The target is an acyl-CoA dehydrogenase from Pseudomonadota.

Target sequence: MGLEHGVAALCAEGAGAMEKLIEITAEYLGTRQQFGKPLASFQALQHRMADMLVQKELALSMAYVAVQALDEADPAARRRMLSAAKVTLARAGRFVGQQAVQLHGGMGMTDELSVGDYFKRLTMLDQLLGDSDYHLQRFGEVMEA

Starting minibinder: MSEAALDLFDANAEAIEKGPETTEEELKEIEAMFEKIKNDPNIPKGIIRAGGLMLQQVRYFVQ

Folding the sequences together gives this model.
């Protein structure tokens, strides 16, 4: 039970971090210029931002699925729902985090930018969700301490 | 919960975990599973939406 609530909580936390990264990145692209134009004006970068938004929406959808799994009486159905949520959140978070840092051109990993903090948080979530229930159990114990 | 929706979730998740080893035939099977349920009035819209978004993730990252 604790591990299953942990998955749902991680999905919600991950979706929030992705949303914030998208906001930060959109603001950066709107102000940063190359070739005399804001980076946000280039179609290729607009498409990458749209892809990040799709991944965040998936994370939100899978957070709802994970919460619904907590009320699923059939243990096998519950495990199948949570497994899908774990895999999709981990993949979405990795994409959004990596795109956000890349779009900041390396400055995203400096201590002075919050982009790096959210990227590190999503990387930790990716690690926890990409591995066995053991890691999620250990994460839950640390958070309670 | 709908068995058809759970089967779609399993197939999507397996494709994501396999990564590049996912074949075009497997992808087409997942697409067919989604088409089977996307207009099913007995499956909640949120579940169908989640399944469709997972399939978008498969198509984007796994190929």
């Amino acid at each position: 039970m604790g591990l299953e609530h942990g998955v749902a909580a991680l999905c919600a936390e991950g979706a929030g971090a992705m949303e914030k990264l998208i906001e930060i990145t959109a603001e950066y692209l709107g102000t940063r210029q190359q070739f005399g134009k804001p980076l946000a004006s280039f179609q290729a970068l607009q498409h990458r931002m749209a892809d990040m938004l799709v991944q965040k929406e998936l994370a939100l959808s899978m957070a709802y699925v994970a919460v619904q799994a907590l009320d699923e009486a059939d243990p096998a159905a519950r495990r199948r729902m949570l497994s899908a949520a774990k895999v999709t959140l981990a993949r979405a978070g990795r994409f959004v985090g990596q795109q956000a840092v890349q779009l900041h051109g390396g400055m995203g990993m400096t201590d002075e930018l919050s982009v790096g903090d959210y990227f590190k948080r999503l990387t930790m979530l990716d690690q926890l969700l990409g591995d066995s229930d053991y890691h999620l159990q250990r994460f839950g114990e640390v958070m309670e301490a | 919960m709908s068995e058809a929706a759970l089967d779609l979730f399993d197939a999507n998740a397996e494709a994501i975990e396999k990564g590049p080893e996912t074949t075009e035939e497997e992808l087409k099977e997942i697409e067919a599973m989604f088409e089977k349920i996307k207009n099913d009035p007995n499956i909640p819209k949120g579940i169908i939406r989640a399944g469709g978004l997972m399939l978008q993730q498969v198509r984007y990252f796994v190929q």

Every structure and binding outcome here is predicted by computer rather than measured.

## Mutant 1: F61D

Q: The starting design is our template. In its third helix, Phe61 rests against the target's Arg91 and Phe95. What does F61D do?

A: It brings a large predicted loss, with no reliable bound pose. This template probably depends on the ring's packing, which a small, charged aspartate cannot supply.

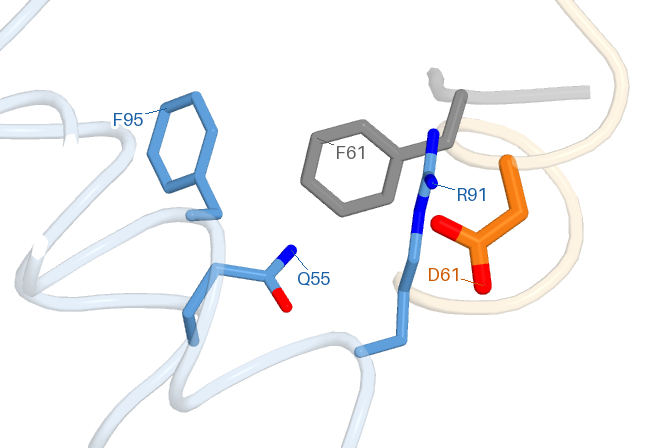
F61D overlaid on the template's pose, with the old side chain gray, the new one orange, and target Gln55, Arg91 and Phe95 blue. Only one of the repeated predictions is pictured each time, with dashes for its possible hydrogen bonds; the text follows the consensus of the predictions, so the two can differ.

## Mutant 2: P44K

Q: The binder's Pro44 sits in a loop and makes no lasting contact with the target. How does P44K fare?

A: It is computed to be strongly unfavorable, leaving the binder's placement uncertain. Contacts don't explain this, though proline's rigidity may shape the loop.

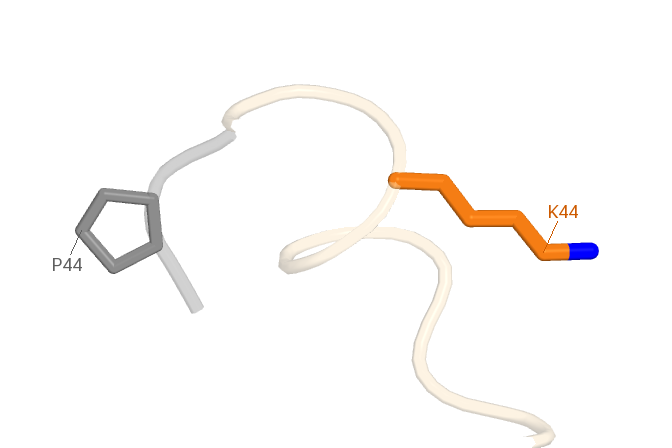
P44K overlaid on the template's pose, with no target residue close enough to draw.

## Mutant 3: K45P and F61D

Q: In the binder's third helix, Lys45 lacks a steady target partner, while Phe61 meets target Arg91 and Phe95. What if K45P accompanies F61D?

A: The predicted loss is large, and no dependable pose emerges. F61D does this alone, so proline's effect is unknown.

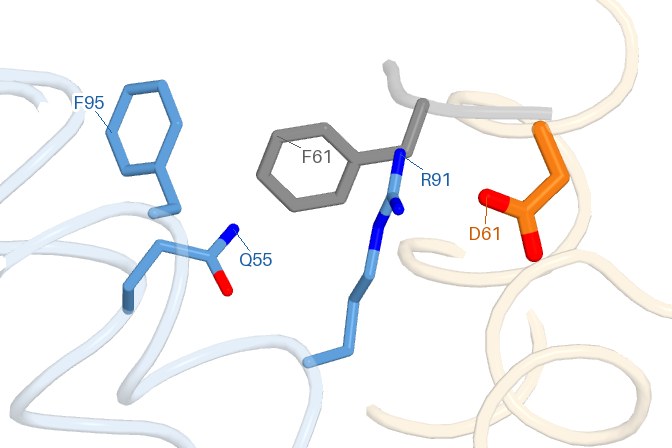
F61D overlaid on the template's pose, near target Gln55, Arg91 and Phe95.

## Mutant 4: Y60R and F61D

Q: Beside Phe61, the binder's Tyr60 hydrogen-bonds to target Asp51 and lies against it and Phe95. What comes of Y60R with F61D?

A: The pair is computed to be highly unfavorable, with no convincing pose. Arginine apparently cannot make up for the lost aromatic packing here.

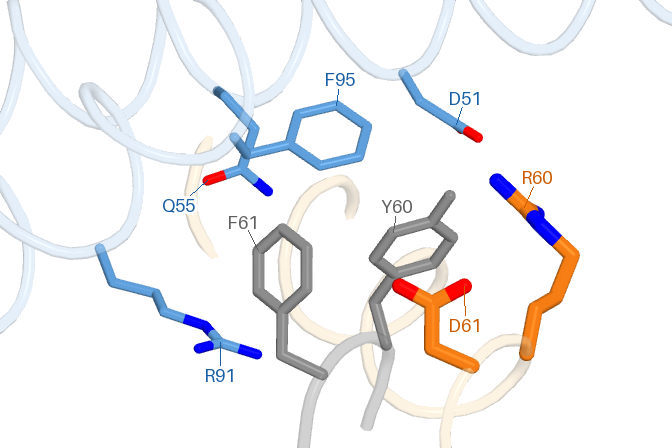
Y60R and F61D overlaid on the template's pose, near target Asp51, Gln55, Arg91 and Phe95.

## Mutant 5: I16F

Q: Ile16, in the binder's first helix, nestles against target Val87 and Arg91. What happens with I16F?

A: A large predicted loss follows, and the binder cannot be placed reliably. The ring may be too bulky for this spot.

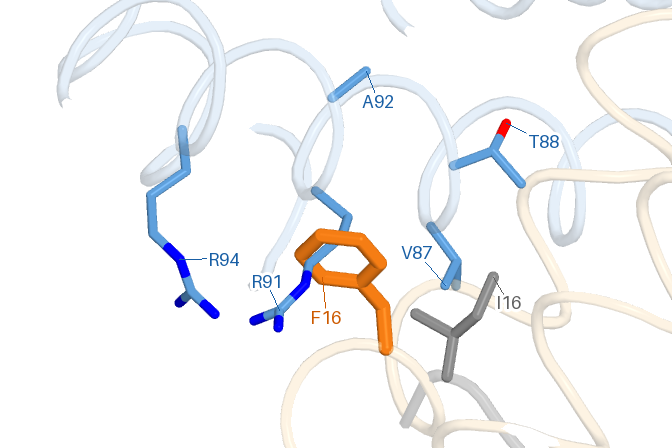
I16F overlaid on the template's pose, near target Val87, Thr88 and Arg91.

## Mutant 6: F9A and A50K

Q: The binder's Phe9, in helix 1, contacts target Val65 and Ala84. Its Ala50, in helix 3, grazes target Leu58, Ser61, Met62 and Val65. What do F9A and A50K do together?

A: They produce a large predicted loss and no trustworthy pose. Removing a hydrophobic anchor or crowding a charge into a mostly nonpolar patch could each be responsible.

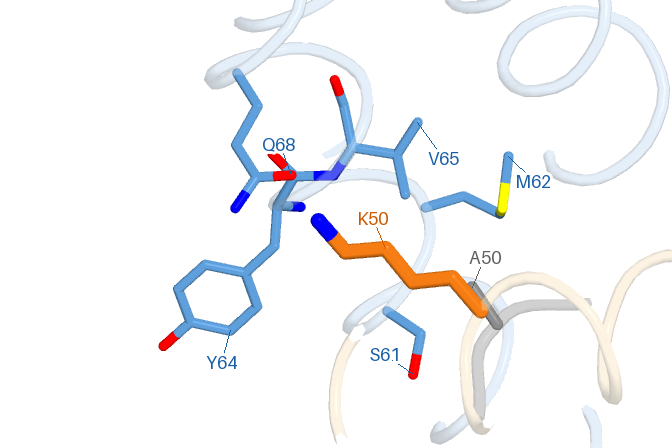
A50K overlaid on the template's pose, near target Ser61, Met62 and Val65.

## Mutant 7: G51F

Q: Gly51, in the binder's third helix, has no regular target contact. How does G51F turn out?

A: It is computed to be very unfavorable, and the pose becomes doubtful. Contacts offer no explanation, but a ring might disturb the binder's own fold.

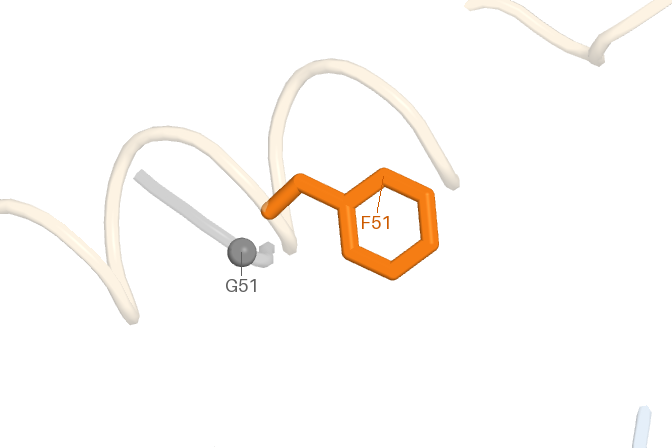
G51F, with no target residue near enough to show.

## Mutant 8: M54F

Q: On the same binder helix, Met54 leans on the target's Met62. What is the effect of M54F?

A: The result is a large predicted loss, without a credible pose. Both side chains are hydrophobic, so methionine's flexibility may let it fit where a rigid ring cannot.

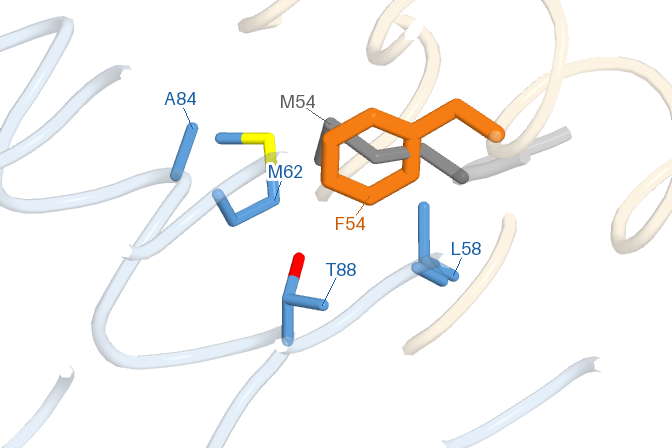
M54F near target Leu58, Met62, Ala84 and Thr88.

## Mutant 9: Y60W

Q: The binder's Tyr60 touches target Asp51 and Phe95, hydrogen-bonding to the former. What about Y60W?

A: This is computed to be unfavorable. Tryptophan lies against target Asp51, Gln55 and Phe95, but the hydrogen bond is gone, and the added packing apparently does not compensate in this template.

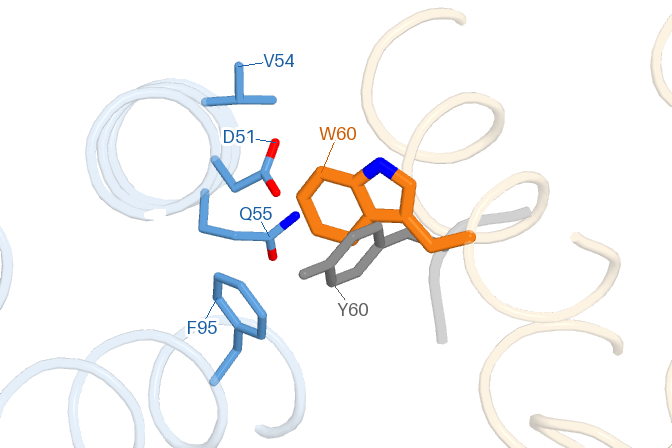
Y60W near target Asp51, Val54, Gln55 and Phe95.

## Mutant 10: D10F and A50E

Q: The binder's Asp10, in helix 1, forms a salt bridge with target Arg80, while its Ala50 skims the patch around target Met62. How do D10F and A50E fare?

A: The predicted loss is large, with no clear bound arrangement. Either removing the salt bridge or burying a glutamate could account for it.

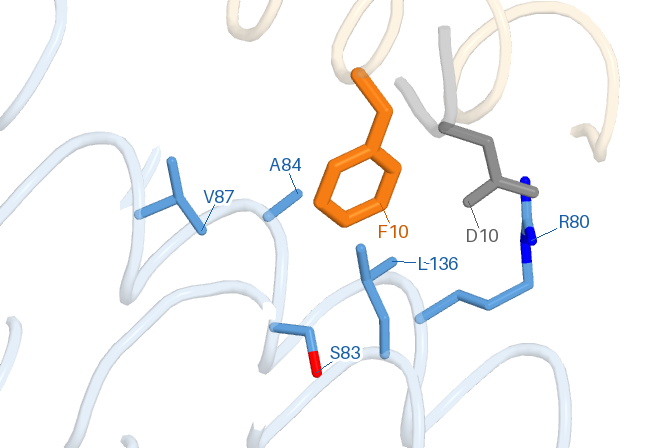
D10F near target Arg80, Ser83, Ala84, Val87 and Leu136.

## Mutant 11: M1A and A13K

Q: Met1, at the binder's tip, touches target Met81. Ala13, in its first helix, sits against target Ala84 and Val87. What follows from M1A with A13K?

A: Together they are computed to be strongly unfavorable. The binder's Ala1 makes a backbone hydrogen bond to target Glu72, and its Lys13 meets target Ser83 and Val87. Lost nonpolar packing at either position may be the cause.

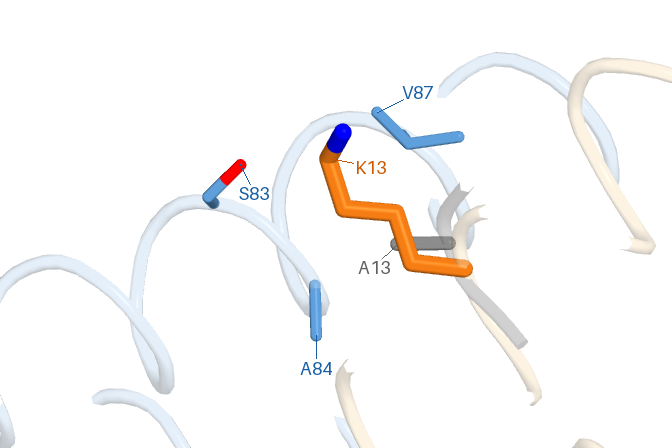
A13K near target Ser83, Ala84 and Val87.

## Mutant 12: E29K and R49H

Q: The binder's Glu29, in helix 2, has no steady target partner. Its Arg49, in helix 3, forms a salt bridge with target Glu57 and a hydrogen bond with Ser61. What do E29K and R49H bring?

A: They bring a predicted gain, and this mutant becomes the template. The binder's Lys29 also lacks a partner, its His49 only brushes target Ser61, and its Ile16 picks up target Thr88. Since a salt bridge disappears, the contacts don't readily explain the gain. The binder may settle differently, but neither mutation can be credited alone.

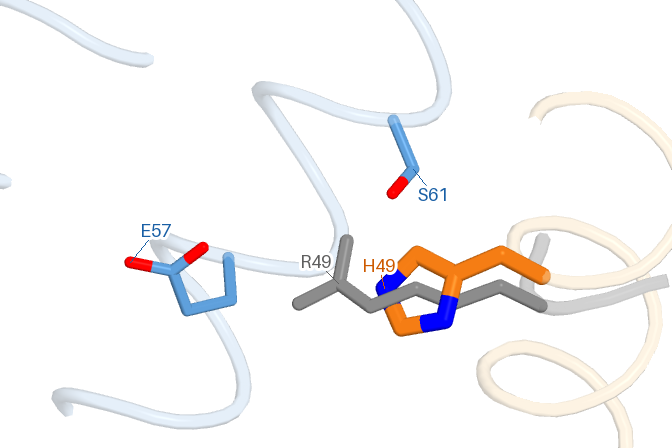
R49H near target Glu57 and Ser61.

## Mutant 13: E14A and Y60R

Q: In the new template, neither Glu14, in helix 1, nor Tyr60 consistently touches the target. What happens with E14A and Y60R?

A: The pair is computed to be favorable, and both join the template. The binder's Ala14 tucks against target His135 and Phe139, and its Arg60 forms a salt bridge with target Asp51.

Along the binder's first helix, Asp10 adds a salt bridge to target Arg138, Ala13 meets target His135, and Glu17 hydrogen-bonds to target Ser132. A small alanine plausibly lets this helix draw closer, though its share cannot be separated from arginine's.

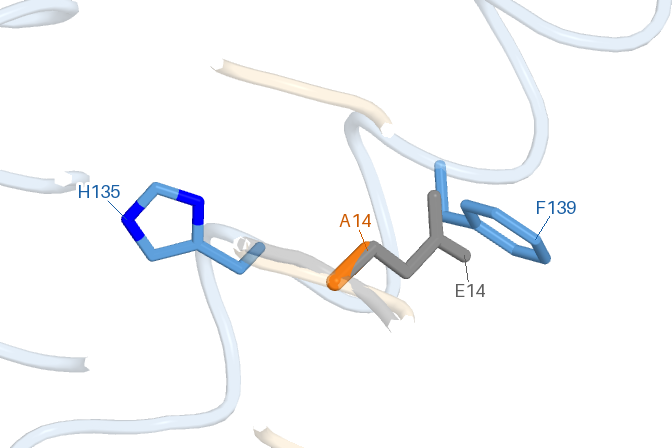
E14A near target His135 and Phe139, with the old binder overlaid on the new pose.

## Mutant 14: D10R and A14I

Q: The binder's Asp10 now pairs with target Arg80 and Arg138, and its Ala14 adjoins target His135 and Phe139. How do D10R and A14I turn out?

A: A large predicted loss results, with no reliable pose. The new arginine is probably repelled by the target's arginines, and isoleucine may crowd the aromatic rings.

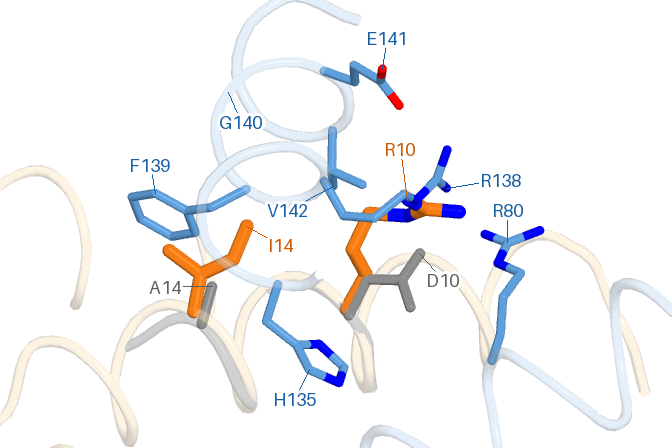
D10R and A14I overlaid on the template's pose, near target Arg80, His135, Arg138 and Phe139.

## Mutant 15: F61D

Q: In the current template, Phe61 rests on target Arg91 alone. What does F61D do here?

A: It yields a predicted gain and enters the template. The binder's Asp61 forms a salt bridge with target Arg91, and its Gln57 settles against that arginine too, although its Arg60 loses the bridge to target Asp51.

The same mutation is a large predicted loss in the starting design, even alongside Y60R. Perhaps the ring matters less once it no longer touches target Phe95, and the broader contacts of helix 1 hold the binder where the charges can pair.

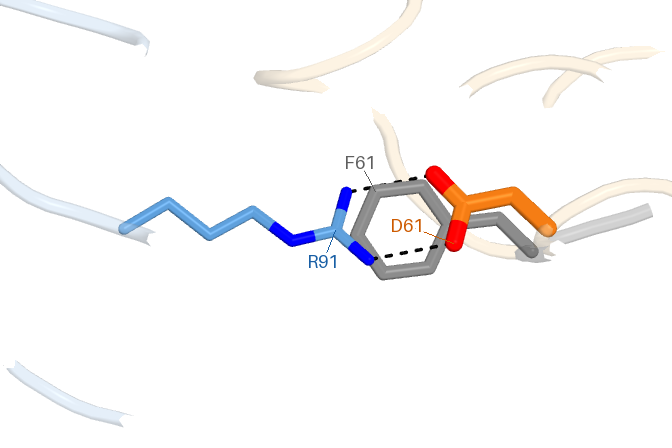
F61D beside target Arg91.

## Mutant 16: F9L and Q57W

Q: The binder's Phe9 contacts target Val65 and Ala84. Its Gln57, in helix 3, hydrogen-bonds to target Gln55 and lies against target Leu58 and Arg91. What comes of F9L with Q57W?

A: The combination is computed to be highly unfavorable, so the template stands. The binder's Leu9 shifts to target Met62 and Met81, and its Trp57 merely rests on target Gln55.

Elsewhere, binder Ala13 and Met54 gain target Val87 and Leu58, respectively, and binder Arg60 regains its salt bridge, while binder Lys18 leaves target Phe139. The additions apparently cannot offset the lost packing and hydrogen bond.

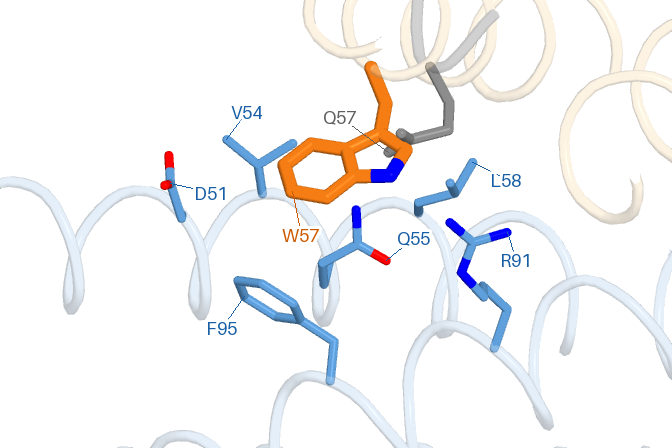
Q57W near target Gln55, Leu58 and Arg91.

## What this target wants

The best design is mutant 15, which carries E14A, E29K, R49H, Y60R and F61D for a large predicted gain over the start.

Final minibinder: MSEAALDLFDANAAAIEKGPETTEEELKKIEAMFEKIKNDPNIPKGIIHAGGLMLQQVRRDVQ

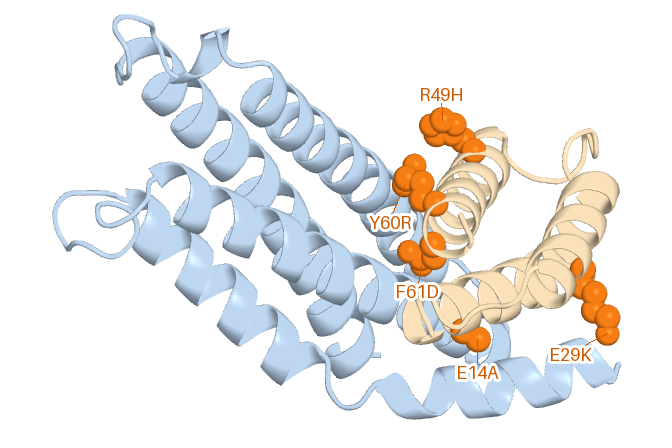
The final complex, with the target pale blue, the binder pale orange, and side chains that differ from the start as orange spheres.

The predictions favor an interface carried mainly by the binder's first and third helices. Its hydrophobic contacts include Leu6 against target Met81, Phe9 against target Val65 and Ala84, Leu53 against target Leu58, and flexible Met54 against target Met62. Small alanines at binder positions 13 and 14 suit the close approach to target His135, and helix 2 adds packing around target Val142 and Met143.

They also favor acids facing the target's arginines: binder Glu3, Asp7 and Asp10 at target Arg80, with Asp10 also reaching target Arg138. Binder Gln57 supplies a hydrogen bond to target Gln55. Binder Asp61 suits target Arg91 with the other retained mutations in place, whereas the starting design prefers phenylalanine there.

The predictions argue against phenylalanine at binder positions 16, 51 and 54, and against trading its Pro44 for lysine. Less certainly, since these mutations come only in pairs, they discourage replacing the binder's Asp10, shrinking its Phe9, placing a charge at position 50, or enlarging positions 13, 14 and 57.